# Mutating a minibinder against a bacterial Imm-5-like protein

The starting design is an 88-residue minibinder with four helices, set against a mostly helical surface of a bacterial Imm-5-like domain-containing protein.

Starting design: NPPMTDADLEEIAKGLDPELAAHLRRVMANRPPGMTAAEVWRQVIRDYLRAHGPTTASPGPTPTTEEEKFRADEAQVQREVAEDAEDQ

Target: MEKPKIKILDNSVLRAELFELTKNVSQIQLANWAMNCAKHILNLSPIEINLNVVNLGFQTNILWQNQNATVHEVRQIGFKIHEEARNTENEIAKNVLRTIGQAVAVGHMKEHAMVCSDYAIKTIQLHSENNLETITSERQWQIDELKKILNEKI

Predicted starting complex, target first:
């Protein structure tokens, strides 16, 4: 059984279902899904985050999908996003930034999509003060969002 | 995929903070003849990384410095993710 790389309070049944769904999704579809996961929790940060590096990351990821940026360039932006997280003391804001950093790394390896989803759950966990119902709802949203992407023509 | 266009760059600018959007538009306006929209965007990426990198102020007599920095950044992120497996 695949396990999260980070310590989170989670709905393990829904996580397992999500992981199986990700196996049937292209790398580009996962990159878009991961960006949607990050955007879904972006406004939970109680402090201002560096929107320049965040927006640069999102836009460069889109450009990589269209062959207008290299995976190396996307990874460099991701490292800057993680650096912002390292320097951020608010734990909710830090995990929002970690979510985004993982989302933009999906172009390098598909495995970053699940790590992104896990950091999004960590963000929900912190923001909701460990409310398992809220965490479960976010995992279900992640599943529903991925199912929407699977049902769309490419 | 079709090549990136100036219209694509303008859409990107709408999603950026005003200062970065202004820089993108400045690079677009001042580009050398023959520079593609994709090359404009890559220049904006490099400008951003240089301005916000700890070593971009140094002269570049160290061609492996950029690769060493890349690998150091990669390793640091991996360590931080591993720490989050154990963090309270």
């Amino acid at each position: 059984m695949e396990k999260p790389k980070i310590k989170i309070l989670d709905n393990s049944v829904l996580r397992a279902e999500l992981f199986e769904l990700t196996k049937n999704v292209s790398q580009i579809q996962l990159a878009n899904w991961a960006m949607n996961c990050a955007k879904h929790i972006l406004n939970l940060s109680p402090i201002e985050i560096n929107l320049n590096v965040v927006n640069l990351g999102f836009q460069t990821n889109i450009l990589w999908q269209n062959q207008n940026a290299t995976v190396h360039e996307v990874r460099q932006i991701g490292f800057k996003i993680h650096e912002e997280a390292r320097n951020t003391e608010n734990e909710i804001a830090k995990n929002v930034l970690r979510t985004i950093g993982q989302a933009v790394a999906v172009g390098h390896m598909k495995e970053h999509a699940m790590v992104c989803s896990d950091y999004a759950i960590k963000t929900i966990q912190l923001h909701s003060e460990n409310n398992l119902e809220t965490i479960t709802s976010e995992r279900q949203w992640q599943i529903d969002e991925l199912k929407k992407i699977l049902n769309e023509k490419i | 995929n079709p090549p990136m266009t100036d219209a694509d760059l303008e859409e990107i600018a709408k999603g950026l903070d005003p200062e970065l959007a202004a820089h993108l538009r400045r690079v677009m306006a001042n580009r050398p003849p023959g520079m593609t929209a994709a090359e404009v965007w890559r220049q904006v990426i490099r400008d951003y990384l240089r301005a916000h990198g700890p070593t971009t102020a140094s002269p570049g007599p160290t061609p492996t410095t950029e690769e060493e920095k890349f690998r150091a950044d990669e390793a640091q992120v991996q360590r931080e993710v591993a720490e989050d497996a154990e963090d309270q």

Helix 3 of the binder lays Trp41, Ile45, Tyr48 and Leu49 across a largely nonpolar target patch that includes Val53, Leu56, Leu63 and Ile77. Helix 4 surrounds the target's Phe79 with Phe70, Asp73 and Glu74, and forms salt bridges with nearby target arginines.

Every structure and outcome here comes from computation, not from measurement. Each design is compared with the parent, the best design so far, and mutations are always in the binder.

## Design 1: Asn1 to Leu and Leu49 to His

Asn1, at the binder's tip, touches the target's Asn66, while Leu49 in helix 3 rests against target Gln76 and Ile77. What happens when they become leucine and histidine, respectively?

Result: The design ranks lower, and the parent stays. It cannot be placed reliably on the target, so its contacts are unknown. Polar histidine may suit target Ile77 less well than leucine does, but either mutation could be responsible.

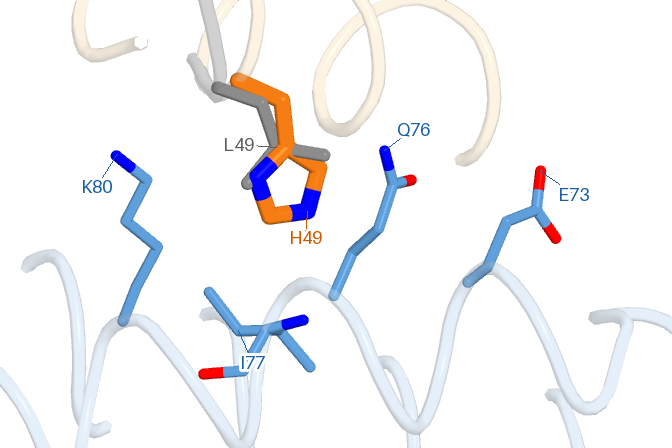
Leu49 to His, with the old side chain in gray, the new one in orange, and target Glu73, Gln76, Ile77 and Lys80 in blue. Dashes in these pictures mark polar contacts in a single prediction; a bond that most other predictions lack is treated as absent in the text.

## Design 2: Leu20 to Ala and Phe70 to Trp

Leu20 in helix 2 meets the target's Asn52, and Phe70 in helix 4 sits among target His72, Arg75, Gln76 and Phe79. How does the binder fare when the first shrinks and the second grows?

Result: Predicted binding is weaker, and neither mutation is kept. No dependable model of the complex emerges. Alanine may leave a gap, or tryptophan may crowd its site, and this pair cannot separate the two possibilities.

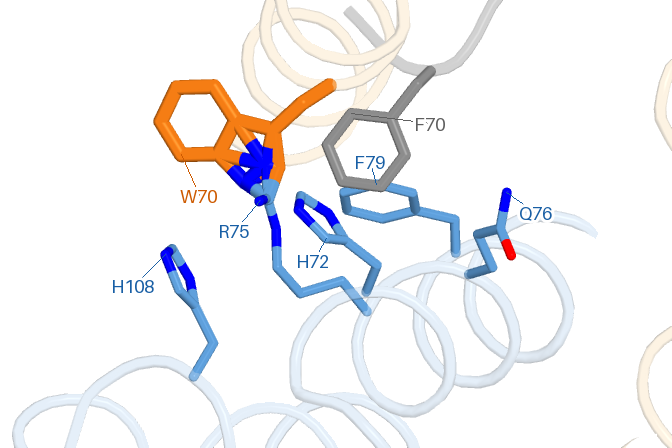
Phe70 to Trp among target His72, Arg75, Gln76, Phe79 and His108.

## Design 3: Gln88 to Ala

Gln88, the binder's last residue, only grazes the target's Lys7. Does trimming it to alanine matter?

Result: The mutation is predicted to be tolerated, but with no gain it is not carried forward. Ala88 has no consistent contact with the target, while elsewhere binder Tyr48 gains a hydrogen bond to the backbone of target Val53. The terminal side chain probably contributes little.

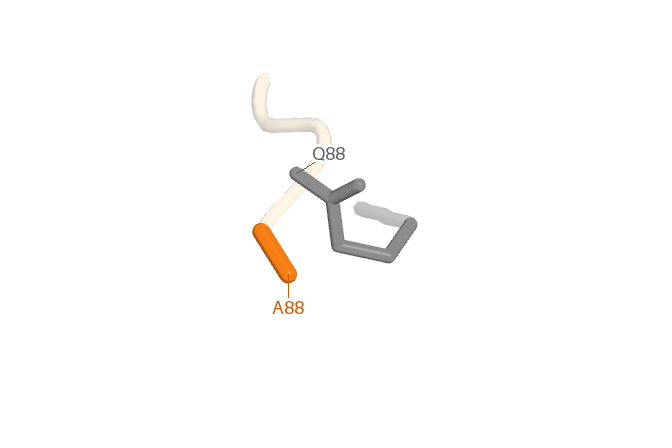
Gln88 to Ala, with the old binder overlaid on the new pose and no target residue near enough to draw.

## Design 4: Gly15 to His

Gly15 in helix 1 hydrogen-bonds through its backbone to the target's Asn55. What does adding a histidine side chain do?

Result: The design ranks about level with the parent, which stays. His15 makes the same hydrogen bond, plausibly because a backbone contact needs no particular side chain.

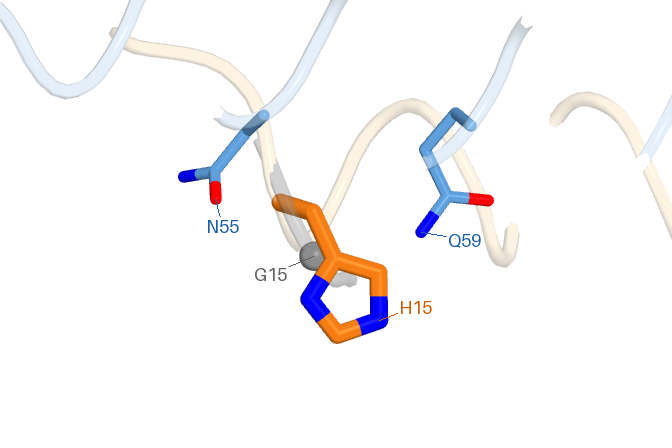
Gly15 to His beside target Asn55 and Gln59.

## Design 5: Glu74 to His and Ala85 to Gly

In helix 4, Glu74 forms a salt bridge with the target's Arg75 and lies against its Phe79. Ala85 brushes target Lys5, Ile6 and Lys7. What follows from histidine at 74 and glycine at 85?

Result: Predicted binding is about the same, and the parent is retained. His74 hydrogen-bonds to target Arg75 and still meets Phe79, while Gly85 keeps the same faint contacts. A hydrogen bond may be an adequate substitute for the salt bridge.

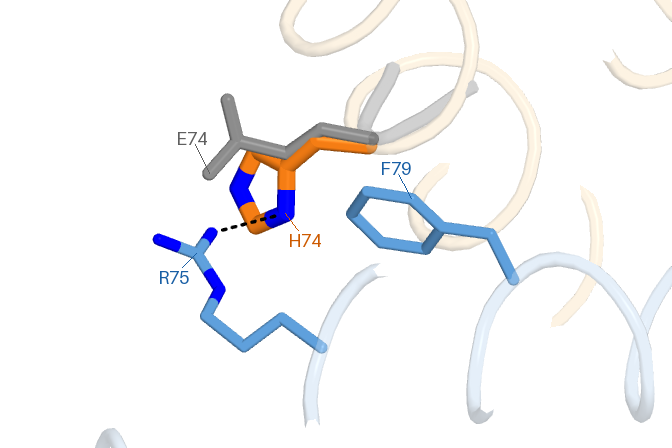
Glu74 to His beside target Arg75 and Phe79.

## Design 6: Asp73 to Gly

Asp73 in helix 4 leans on the ring of the target's Phe79. What is the effect of removing its side chain?

Result: The mutation is predicted to be damaging and is dropped. Gly73 hardly reaches target Phe79. The likely cost is lost packing, perhaps compounded by glycine's tendency to loosen a helix.

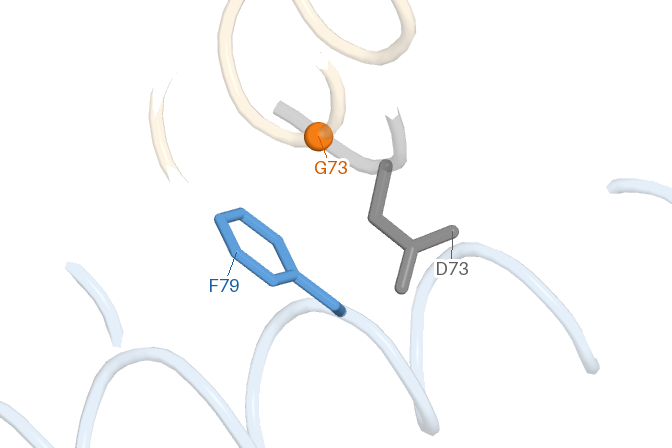
Asp73 to Gly next to target Phe79.

## Design 7: Gly53 to Pro and Asp73 to Leu

Gly53, in the loop after helix 3, makes only glancing contact with the target's Lys80, and Asp73 rests on target Phe79. How do proline at 53 and leucine at 73 compare?

Result: This design ranks far higher and becomes the parent. Leu73 lies against target Phe79, and Pro53 skims target Lys80 and Glu83. In the same loop, binder Pro54 now meets target Phe79 and Lys80, and the backbone of binder Thr55 hydrogen-bonds to target Arg86. Binder Ala38 loses touch with target Asn68.

Nonpolar leucine probably suits an aromatic ring better than charged aspartate does, and proline may stiffen the loop in a useful shape. Neither mutation is tested alone, so the credit cannot be assigned.

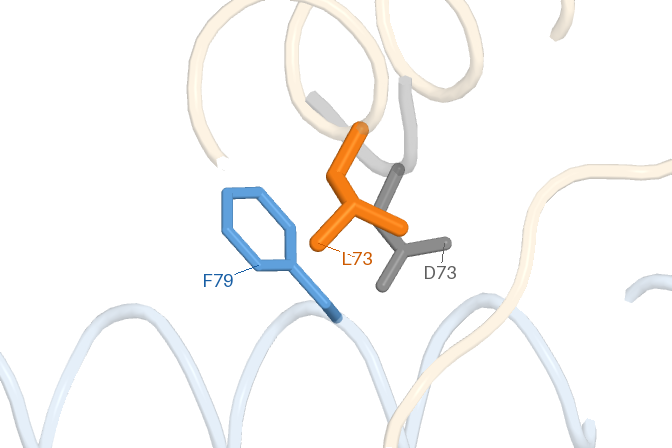
Asp73 to Leu next to target Phe79.

## Design 8: Ala85 to Gly

Ala85, near the end of helix 4, lightly touches the target's Lys5, Ile6 and Lys7. What does glycine do here on its own?

Result: The ranking hardly moves, so alanine stays. Gly85 keeps those light contacts, and binder Asp87 no longer sits near the like-charged target Glu91. The alanine methyl group appears to matter little.

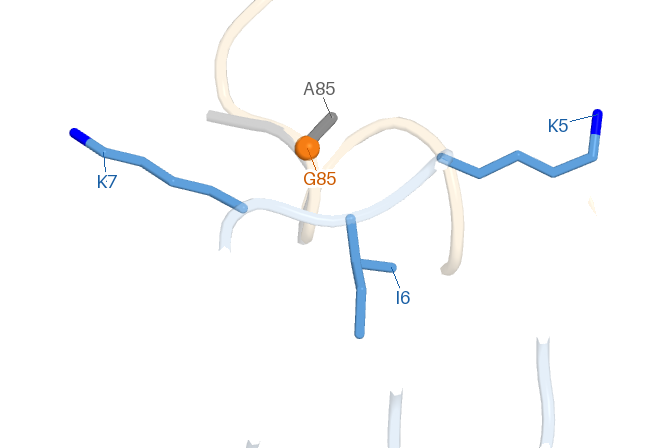
Ala85 to Gly near target Lys5, Ile6 and Lys7.

## Design 9: Glu74 to Leu

In the current parent, Glu74 lies against the target's Phe79, with target Arg75 nearby. How does leucine fare in its place?

Result: The mutation is predicted to destabilize the complex greatly and is discarded. The modelled placement is too uncertain to reveal new contacts. Since histidine is tolerated in design 5, the position may need a polar group near target Arg75, though not necessarily a negative charge.

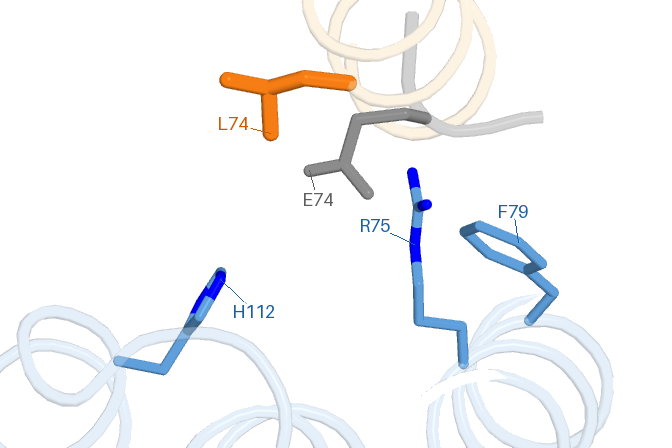
Glu74 to Leu, overlaid on the parent's pose, with target Arg75, Phe79 and His112.

## Design 10: Ile12 to Val

Ile12 in helix 1 contacts the target's Gln59. Does a side chain one carbon smaller make a difference?

Result: Valine is predicted to be tolerated, and the parent is unchanged. Val12 still reaches target Gln59, and binder Ala38 regains target Asn68. Either branched side chain seems sufficient.

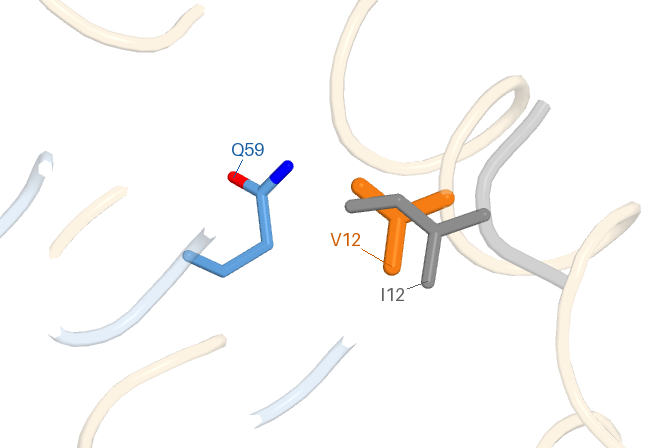
Ile12 to Val beside target Gln59.

## Design 11: Leu16 to Phe

Leu16, in the loop after helix 1, touches the target's Asn52 and Asn55. What does an aromatic ring do here?

Result: Predicted binding is essentially unchanged, and leucine stays. Phe16 meets the same asparagines, whose polar side chains probably offer little to a larger hydrophobic group. Elsewhere, binder Asp87 is no longer close to target Glu91.

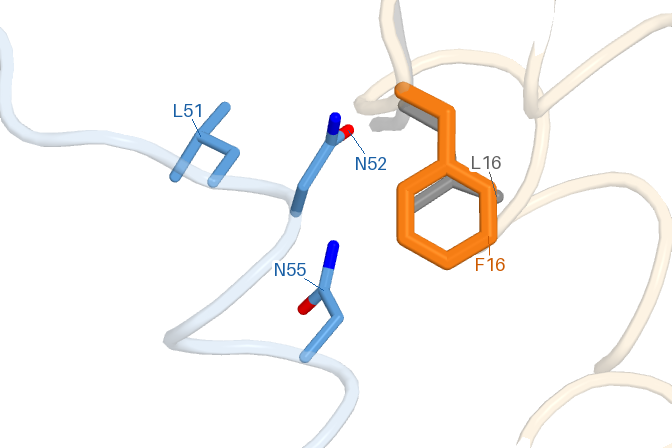
Leu16 to Phe near target Leu51, Asn52 and Asn55.

## Design 12: Ala57 to Trp

Ala57, in the loop between helices 3 and 4, just reaches the target's Arg86. What happens with the much larger tryptophan?

Result: The design is a poorer predicted binder and is set aside. Trp57 still only grazes target Arg86, and binder Ala38 regains target Asn68. These contacts do not explain the decline, although the bulk might disturb the loop.

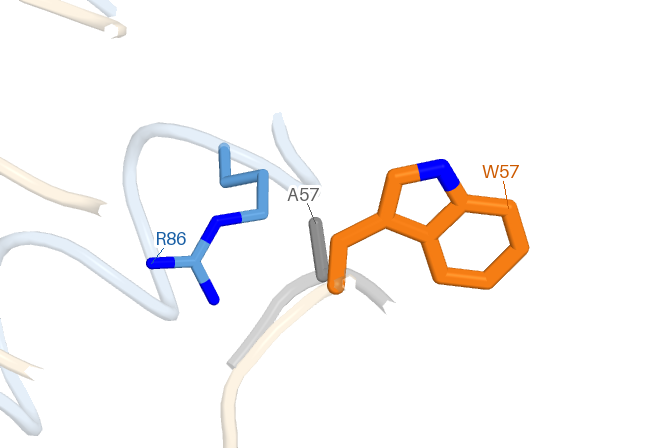
Ala57 to Trp beside target Arg86.

## Design 13: Asn1 to Glu and Pro54 to Asn

In this parent, Asn1 hydrogen-bonds to the target's Gln65, and the loop residue Pro54 nestles against target Phe79 and Lys80. How do glutamate at 1 and asparagine at 54 affect the complex?

Result: Together they are predicted to be damaging, and neither is kept. Glu1 touches target Gln67 instead, and Asn54 only skims target Gln76, Phe79, Lys80 and Glu83. Losing proline's rigid, nonpolar ring is a plausible cause, but position 1 may contribute.

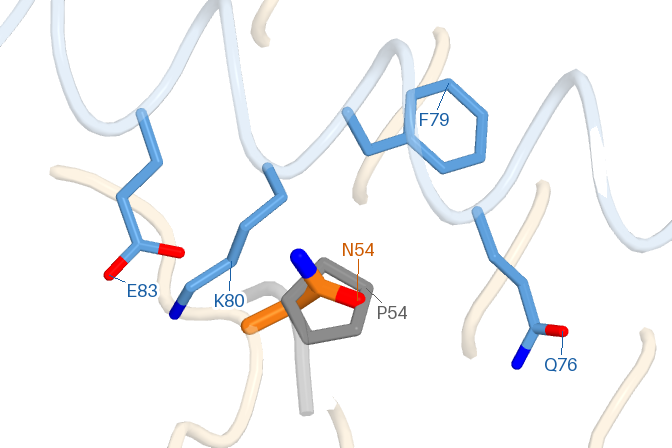
Pro54 to Asn near target Gln76, Phe79, Lys80 and Glu83.

## Design 14: Ile45 to Thr

Ile45 in helix 3 contacts the target's Leu56 and Ile77 in this parent. What comes of the smaller, more polar threonine?

Result: The mutation is predicted to be advantageous, and this design becomes the parent. Thr45 keeps target Leu56 but loses Ile77. Binder Met4 gains contact with target Leu63, and binder Tyr48 with target Asn52 and Val53. Meanwhile, the binder's Leu16, Arg42 and Gln76 lose their packing against target Asn52, Glu73 and Arg86, respectively. A smaller side chain may let the helix settle differently, but these mixed changes give no clear explanation.

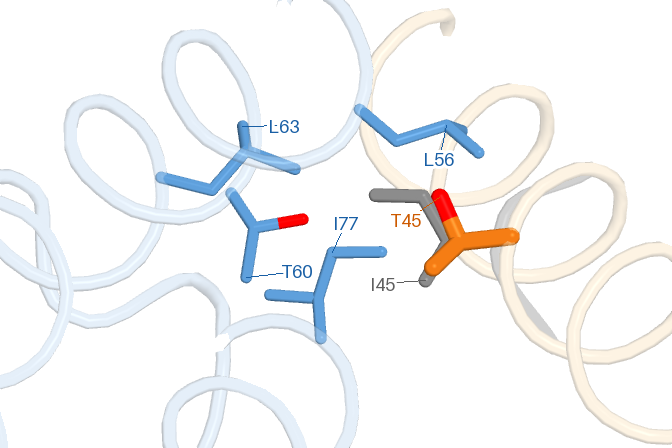
Ile45 to Thr among target Leu56, Thr60, Leu63 and Ile77.

## Design 15: Trp41 to Leu

Trp41, a helical turn from binder Thr45, spans the target's Leu56, Gln59 and Leu63. How does leucine compare?

Result: Predicted binding is stronger, and the mutation is kept. Leu41 retains target Gln59 and Leu63 but not Leu56. The binder's Leu16, Thr45 and Tyr48 also lose contact with target Asn55, Leu56 and Val53, respectively. Lost contacts do not account for the gain; perhaps leucine fits between the helices with less strain.

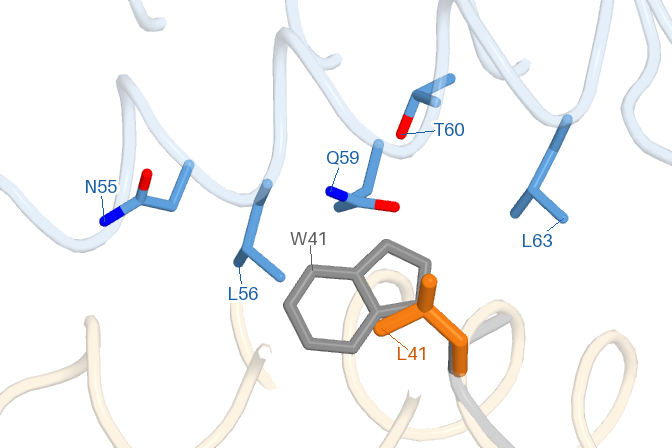
Trp41 to Leu among target Asn55, Leu56, Gln59, Thr60 and Leu63.

## The binder with its retained mutations

Design 15 is the best overall, combining Trp41 to Leu, Ile45 to Thr, Gly53 to Pro and Asp73 to Leu. It ranks far higher than the start, and its interface is predicted with confidence.

Final design: NPPMTDADLEEIAKGLDPELAAHLRRVMANRPPGMTAAEVLRQVTRDYLRAHPPTTASPGPTPTTEEEKFRALEAQVQREVAEDAEDQ

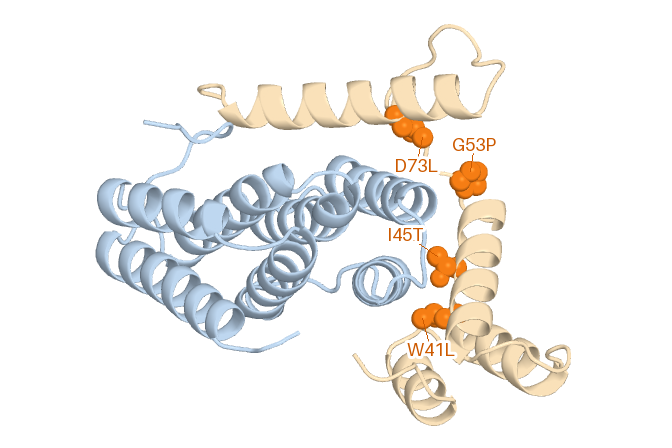
The whole final complex, with the target in pale blue, the binder in pale orange and the side chains that differ from the start as orange spheres.

## What this target wants from a binder

The predictions favor covering the target's Phe79 with nonpolar side chains, here the binder's Pro54, Phe70 and Leu73, with Pro53 possibly steadying the loop. Beside them, binder position 74 appears to need a polar partner for target Arg75, such as glutamate or histidine.

On helix 3, the predictions favor modest size: leucine at 41, facing target Gln59 and Leu63, and threonine at 45. The binder's Tyr48 and Leu49 cover target Leu56 and Ile77.

Charged residues complete the modelled interface, although no mutation tests them. Binder Arg42 and Arg46 pair with target Glu73, binder Glu80 pairs with target Arg86 and Arg98, and binder Asp84 hydrogen-bonds to target Tyr119 and the backbone of Lys7.

The mutations tried at binder positions 12, 15, 16, 85 and 88 make little difference. The predictions disfavor glycine at 73, tryptophan at 57 and, above all, leucine at 74. Histidine at 49, tryptophan at 70 and asparagine at 54 also deserve caution, as do their partner mutations at 1 and 20, but each is seen only as part of a lower-ranking pair.